Client: The target is a DUF4364 domain-containing protein from Eubacteriales, possibly a single domain of it: MNENTEKIIEPKMRFDAFMANVKDGGLRSVSSIYMLVCYIVANMNKRVSAATIIEAVNDAMIANYFEISDAVNKLIKAGTINEGDDKMLYMDEQDVKEIALIEKDLPLTIRQRSIKACQKVIARESYKRENKVICEQVDGGYKVHLKVSDNTTDFMNLELFAVTDTQAELIKDKFISDPAAVYETLIDAIFNN

The starting design is an 85-residue minibinder: STADELRKVLFELYNIFEEKYPEKLGGNKEQAYQFIVEVEEDDIEFWEKLVKFFEMLVKRVDNEELRRKIEEAKKLFEKLKEEYS

Structure prediction before any mutation:
Amino acid sequence: MNENTEKIIEPKMRFDAFMANVKDGGLRSVSSIYMLVCYIVANMNKRVSAATIIEAVNDAMIANYFEISDAVNKLIKAGTINEGDDKMLYMDEQDVKEIALIEKDLPLTIRQRSIKACQKVIARESYKRENKVICEQVDGGYKVHLKVSDNTTDFMNLELFAVTDTQAELIKDKFISDPAAVYETLIDAIFNN
Amino acid sequence: STADELRKVLFELYNIFEEKYPEKLGGNKEQAYQFIVEVEEDDIEFWEKLVKFFEMLVKRVDNEELRRKIEEAKKLFEKLKEEYS
Repeated sequence: MNENTEKIIEPKMRFDAFMANVKDGGLRSVSSIYMLVCYIVANMNKRVSAATIIEAVNDAMIANYFEISDAVNKLIKAGTINEGDDKMLYMDEQDVKEIALIEKDLPLTIRQRSIKACQKVIARESYKRENKVICEQVDGGYKVHLKVSDNTTDFMNLELFAVTDTQAELIKDKFISDPAAVYETLIDAIFNN
Repeated sequence: STADELRKVLFELYNIFEEKYPEKLGGNKEQAYQFIVEVEEDDIEFWEKLVKFFEMLVKRVDNEELRRKIEEAKKLFEKLKEEYS
């Protein structure tokens, strides 16, 4: 391995990889990714960790994992975003005001999707820590207990009957993978269709 | 070397995800594989990104083998980090 090979491969891989895992309406530039990270930190109603932002933006297919991970790390190293001892991110009030002036350069749909995605990740991690999926064998099948909670408030309690352990396991696996999506789908079905 | 051991464990994680949970790799599939191949032995920050990528994926499934392997990867990463500190 040599210096020239590393330089050529690294820049090319970053450009080639930039659009990986990005759907239509995702971000196309490194500067837009930086702005999005700052927007999330400035506008979330709860402080968030780097890990939450990275997972959320990747899951929403707004930017690929490796580009968003690199952007968050660079913003912390530069001091634009600060990481506390609790791993939660924050920005100085002056920087928050500056983001508010330019946030409209990000599409409204991207801003909304990113905040919602972060809320979903937070909810999923809270639910997983609470061990809220319980399969109970009963006469004739299984009861699958699903809960979305933030440790103090239960937002959803759902009980499903499954005839086979395969069906019960599928319900559990699908719920654990994205509890917030199940909750949102239920809410959407009740209120929107 | 510690780096070779970590690379092997990351490939094992990748192969299990490709076989059993390919949707979890999603659009990152080709990139993740390529980065495991190419990560430099002393690029501690990049090793950390790879380990955290797989940690993110493992916590989204219920699979004991994957949980065991990600803990092994984390131990190897800490050892590698100490060797280059």

How does it sit on the target?

Consultant: Its second and third helices form the contact face. The binder's Gln31, Ala32, Phe35, Leu50 and Phe53 surround target Phe66, while its Phe53 and Met56 rest against target Tyr65. Binder Asn28 hydrogen-bonds to target Asn58, and salt bridges link binder Glu45, Lys49, Lys59 and Arg60 to target Lys77, Asp70, Glu125 and Asp59, respectively. All structures and outcomes here are computed predictions, untested by experiment.

Client: The first trial is G27Q, in a binder loop. What happens?

Consultant: Predicted affinity rises sharply. Glycine only grazes target Ala20 and Asn21. Glutamine hydrogen-bonds to the target's Asn58 side chain and the backbone of Asn58 and Ala63, and lies against its Met61 and Asn64. The binder shifts, probably anchored by these new bonds. This variant becomes the template, the best design so far, on which further swaps are made.

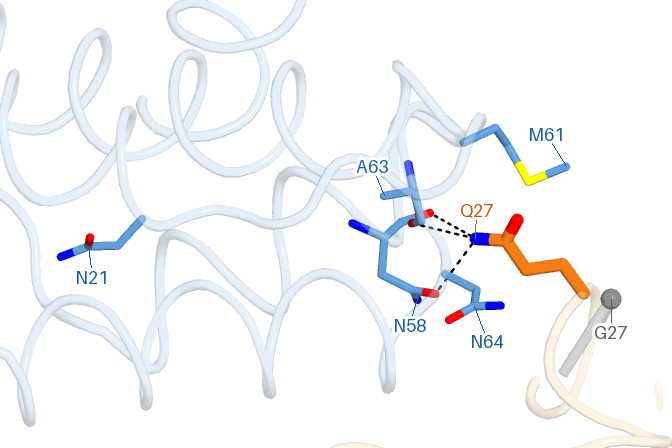
G27Q, with the old residue gray, the new one orange, and target Asn21, Asn58, Met61, Ala63 and Asn64 blue. In every panel, a dashed line is a polar contact in that particular model; some don't hold up in repeat predictions, and the text doesn't count them.

Client: What about K49G with K52R, in helix 3?

Consultant: The pair is predicted to bind worse. Binder Lys49 touches target Phe66 and Ser69, pairs with Asp70 and has a backbone hydrogen bond with Tyr65. Glycine merely brushes that tyrosine, as does either residue at 52, and the binder moves. Losing the Lys49 side chain is the likelier cause, though the swaps are not separated.

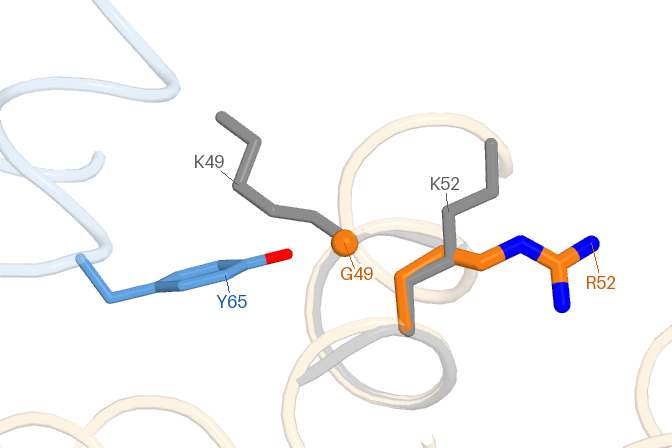
K49G and K52R beside target Tyr65, with the old binder laid onto the new pose.

Client: And F53V, further along that helix?

Consultant: Expect a much weaker binder. The template's Phe53 lies against target Tyr65 and Phe66, with a backbone hydrogen bond to the tyrosine. With valine, no reliable bound arrangement emerges. A short, branched side chain probably cannot replace a ring among these aromatics.

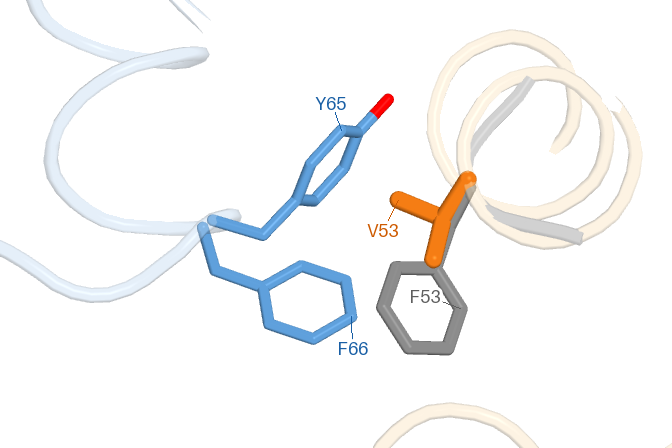
F53V overlaid on the template's pose, with target Tyr65 and Phe66.

Client: How does N28W, in helix 2, fare?

Consultant: Predicted affinity falls steeply. Binder Asn28 hydrogen-bonds to target Asn58 and the backbone of Tyr65, whereas the variant cannot be placed with confidence. Tryptophan is probably too bulky here and cannot reproduce the amide's bonds.

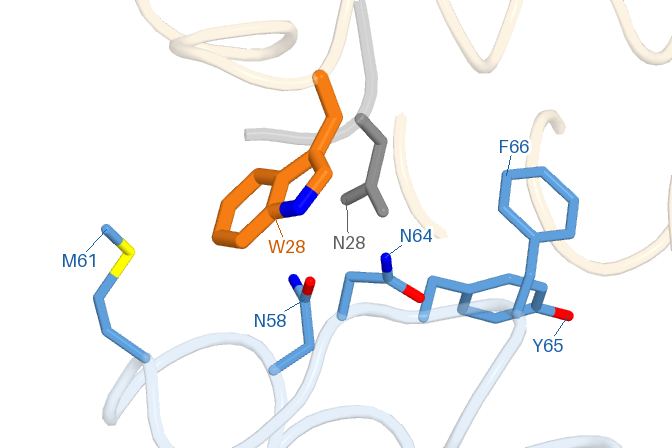
N28W overlaid on the template's pose, near target Asn58, Asn64, Tyr65 and Phe66.

Client: What does F53I do?

Consultant: It is predicted to bind far worse. Like valine, isoleucine leaves the binder's placement uncertain. This suggests that hydrophobicity alone is insufficient beside target Tyr65 and Phe66, and that the flat ring matters.

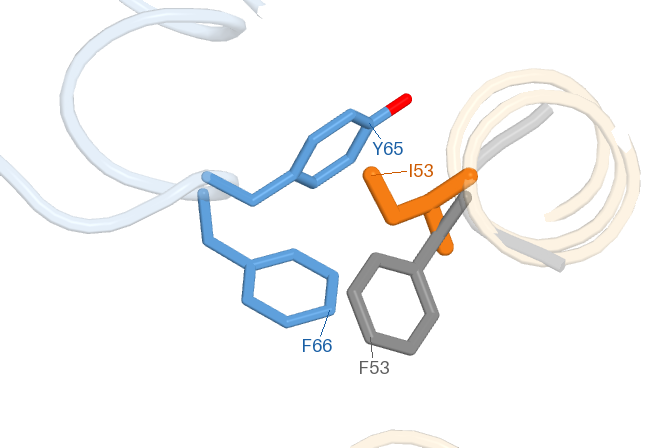
F53I superimposed on the template's pose, with target Tyr65 and Phe66.

Client: And A32L, in helix 2?

Consultant: This is expected to be a far weaker binder. Binder Ala32 sits directly against target Phe66, and the leucine variant yields no trustworthy complex. There may be room for little more than a methyl group.

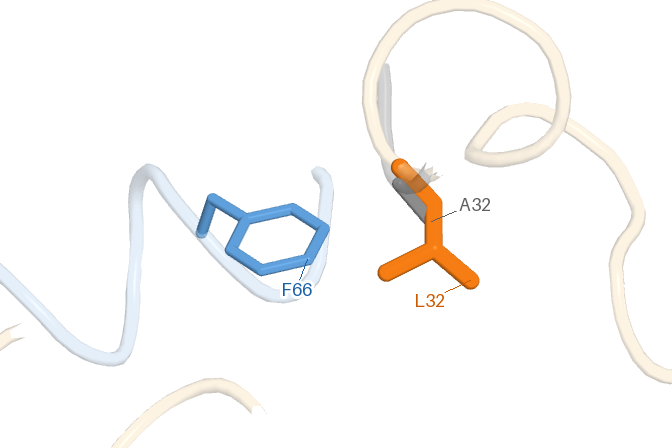
A32L overlaid on the template's pose, beside target Phe66.

Client: Back in the loop, what comes of Q27K?

Consultant: A large fall in predicted affinity. Lysine still touches target Met61 but loses glutamine's hydrogen bonds to Asn58 and Ala63 and its contact with Asn64. The binder shifts, and its Gln31 leaves target Phe66. An amide both donates and accepts hydrogen bonds, which may be why lysine, whose side chain only donates, substitutes poorly.

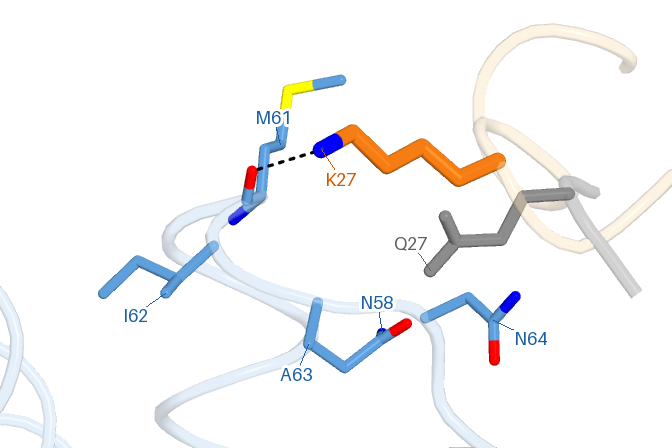
Q27K with target Asn58, Met61, Ile62, Ala63 and Asn64.

Client: How about K52W, in helix 3?

Consultant: The variant is predicted to bind much worse. Binder Lys52 hardly reaches target Tyr65, while tryptophan settles against target Ile54. These contacts do not explain the drop.

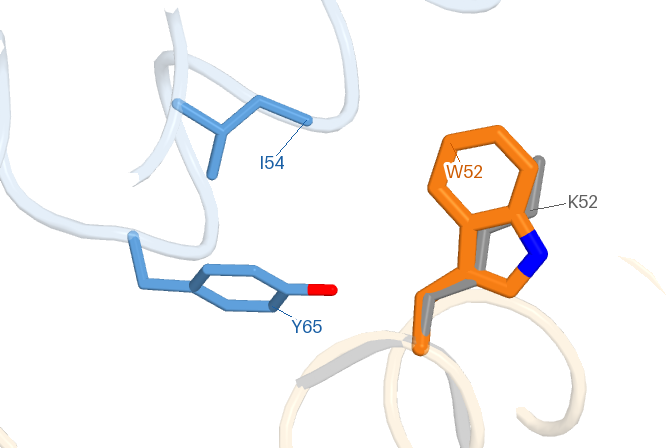
K52W with target Ile54 and Tyr65, the old binder laid onto the new pose.

Client: And E45P, early in that helix?

Consultant: Predicted affinity falls. Binder Glu45 forms a salt bridge with target Lys77, whereas proline makes no lasting contact. The lost charge pair may be responsible, or proline may disturb the helix.

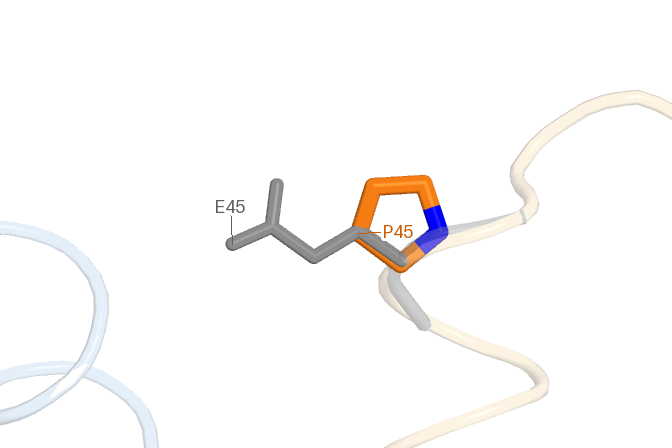
E45P, with the old binder laid onto the new pose and no target residue near enough to draw.

Client: What happens with K49I?

Consultant: It is predicted to bind better. Isoleucine gives up lysine's salt bridge to target Asp70 and backbone hydrogen bond with Tyr65, but nestles against Tyr65, Phe66 and Ser69. Elsewhere, binder Phe35 meets target Phe18, and binder Asp43 and Phe46 engage target Arg14. A compact hydrophobic side chain seems to suit this aromatic patch. The template now carries G27Q and K49I.

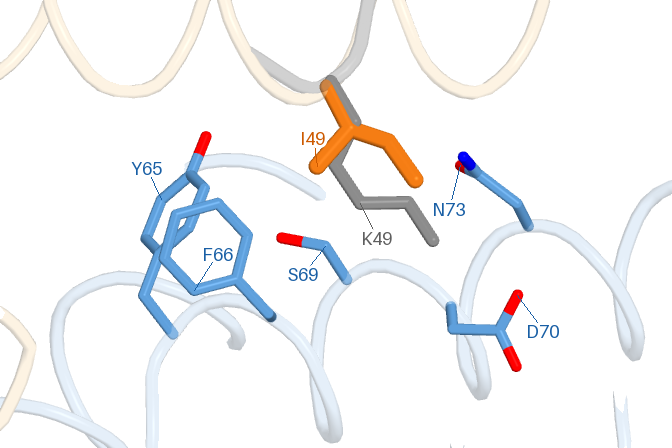
K49I with target Tyr65, Phe66, Ser69 and Asp70, the old binder laid onto the new pose.

Client: What about F35R in helix 2 together with F46Q in helix 3?

Consultant: Predicted affinity rises. Binder Phe35 touches target Phe18 and Phe66; arginine keeps the Phe66 contact and adds a salt bridge to target Asp70. Position 46 trades contact with target Arg14 for a hydrogen bond to that same aspartate. Giving Asp70 polar partners plausibly outweighs the lost links from binder Gln31 to target Asn64 and binder Asp43 to target Arg14. Neither swap can be credited alone, and both join the template.

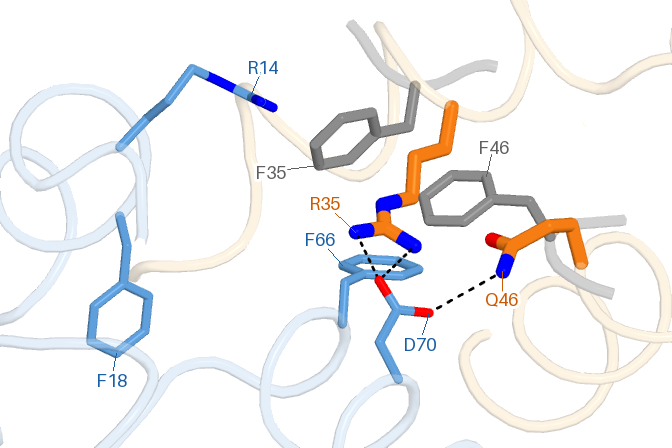
F35R and F46Q with target Arg14, Phe18, Phe66 and Asp70.

Client: And N28Y with R35P, both in helix 2?

Consultant: That design is expected to be a much weaker binder, with no dependable placement. In the template, Asn28 hydrogen-bonds to target Asn58 and Tyr65, and binder Arg35 pairs with target Asp70. Tyrosine may crowd the first site, while proline removes the charge and may kink the helix. Either could suffice.

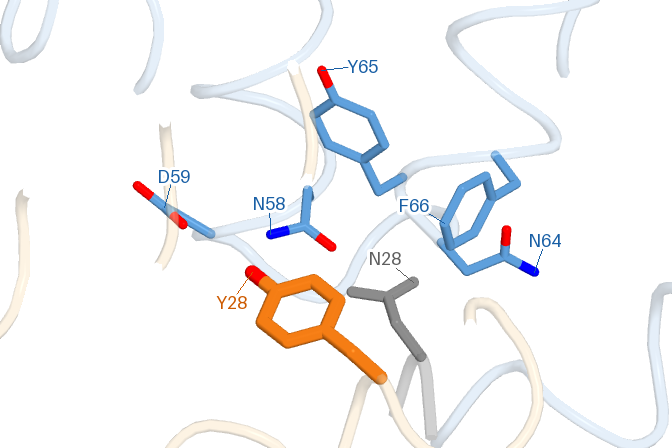
N28Y overlaid on the template's pose, near target Asn58, Asp59, Tyr65 and Phe66.

Client: How does I49L compare?

Consultant: It is predicted to bind worse. Leucine touches target Tyr65, Phe66 and Ser69 just as isoleucine does, and even adds a backbone hydrogen bond with Tyr65. The contacts leave the loss unexplained, though the different branching may affect the fit.

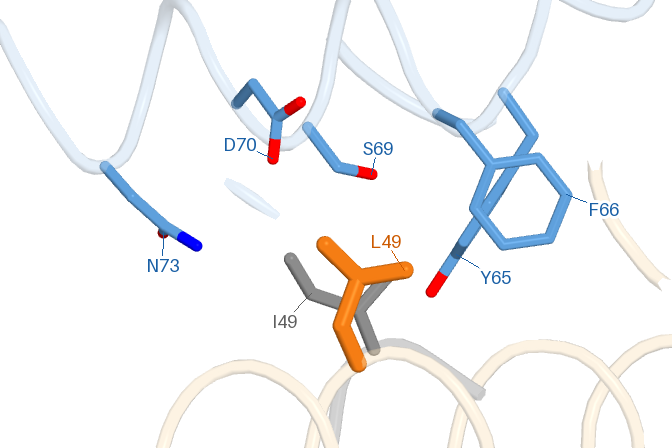
I49L with target Tyr65, Phe66, Ser69, Asp70 and Asn73.

Client: What of I49W plus M56W, both in helix 3?

Consultant: Together they lower predicted affinity. Binder Trp49 touches target Phe66 and Asp70 and hydrogen-bonds to Ser69, but loses Tyr65. Binder Trp56 keeps target Tyr65 and exchanges Glu55 for Ile54 and Asn58. Meanwhile, binder Arg35 loses its salt bridge to target Asp70, and binder Asn28 parts from target Phe66. The large rings may displace their neighbours, though neither can be blamed individually.

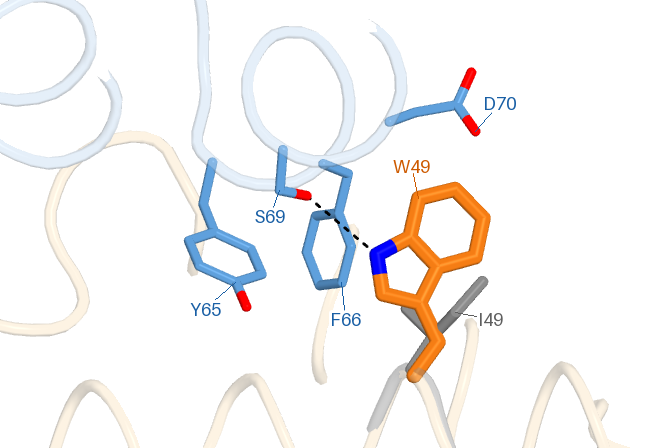
I49W with target Tyr65, Phe66, Ser69 and Asp70, the old binder laid onto the new pose.

Client: And K52N?

Consultant: Predicted affinity is essentially unchanged, so the template keeps lysine. Both side chains only skim target Tyr65. Binder Arg60 gains packing against target Glu55 while binder Glu45 loses a hydrogen bond to target Asn73, changes that may offset each other.

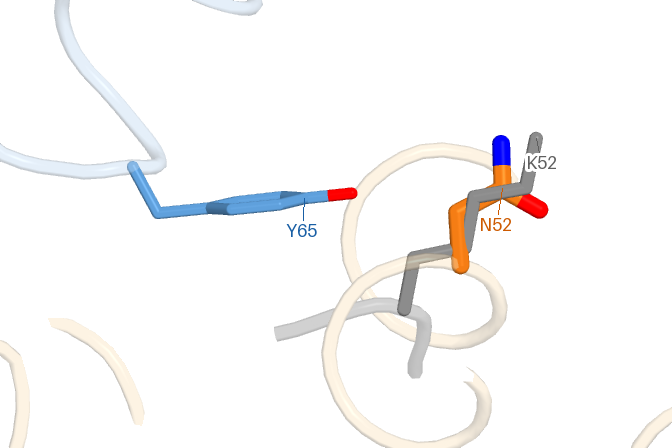
K52N beside target Tyr65.

Client: What does M56L do?

Consultant: It is predicted to bind about as well, and methionine stays. Both residues lie against target Glu55 and Tyr65, so a hydrophobic side chain of similar size apparently does the same job.

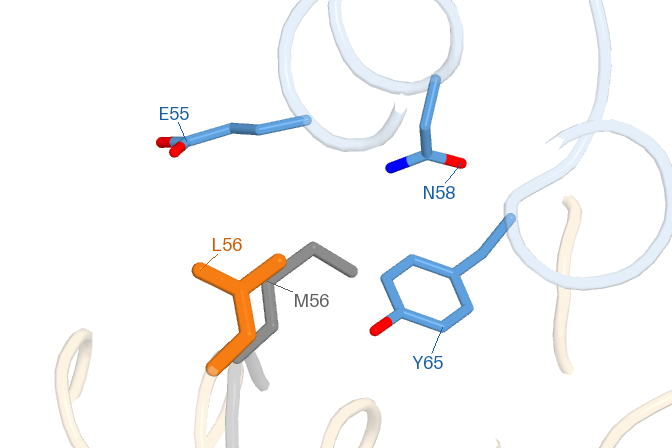
M56L with target Glu55, Asn58 and Tyr65.

Client: How does F53I fare on the current template?

Consultant: Predicted affinity falls sharply. This time the binder can be placed, and isoleucine touches target Tyr65 and Phe66, but the backbone hydrogen bond with Tyr65 disappears. Binder Asn28 loses target Phe66, and binder Glu45 its hydrogen bond to target Asn73. New contacts from binder Met56 and Leu57 to target Ile54 and Tyr65, respectively, apparently cannot compensate. Again, the ring's shape seems important.

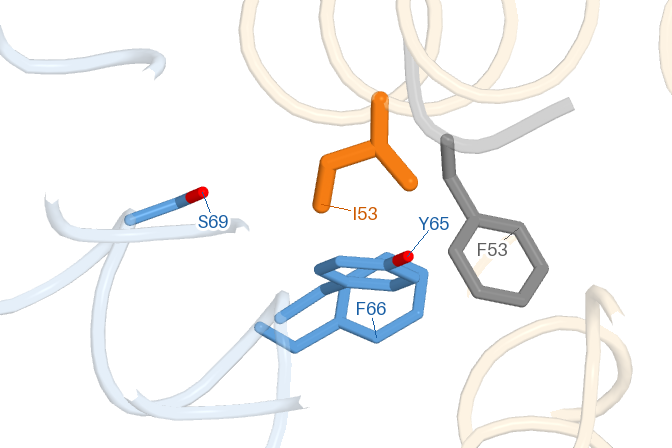
F53I with target Tyr65, Phe66 and Ser69.

Client: Which design comes out best overall?

Consultant: The one carrying G27Q, F35R, F46Q and K49I. It is predicted to bind far better than the start, and its interface is modelled with confidence.

Its sequence is: STADELRKVLFELYNIFEEKYPEKLGQNKEQAYQRIVEVEEDDIEQWEILVKFFEMLVKRVDNEELRRKIEEAKKLFEKLKEEYS

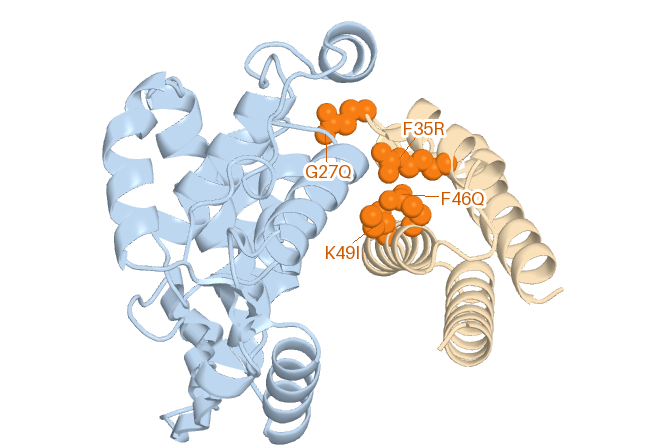
The whole final complex, with the target pale blue, the binder pale orange and the side chains that differ from the start as orange spheres.

Client: So what does this target want from a binder?

Consultant: The predictions favor a close-fitting cover over target Tyr65 and Phe66. On the binder, that means an aromatic Phe53, a small Ala32 and isoleucine at 49, with Gln31 and Leu50 alongside and either methionine or leucine at 56.

Around that core, they favor polar partners. The amides of binder Gln27 and Asn28 hydrogen-bond to target Asn58 and the nearby backbone, while binder Arg35 and Gln46, assessed only as a pair, engage target Asp70.

They disfavor valine or isoleucine at binder position 53, bulk at 28 or 32, lysine at 27, leucine in place of Ile49, tryptophan at 52 and proline at 45. Keeping or adding contacts is not enough to raise predicted affinity here, as side-chain shape appears to matter too.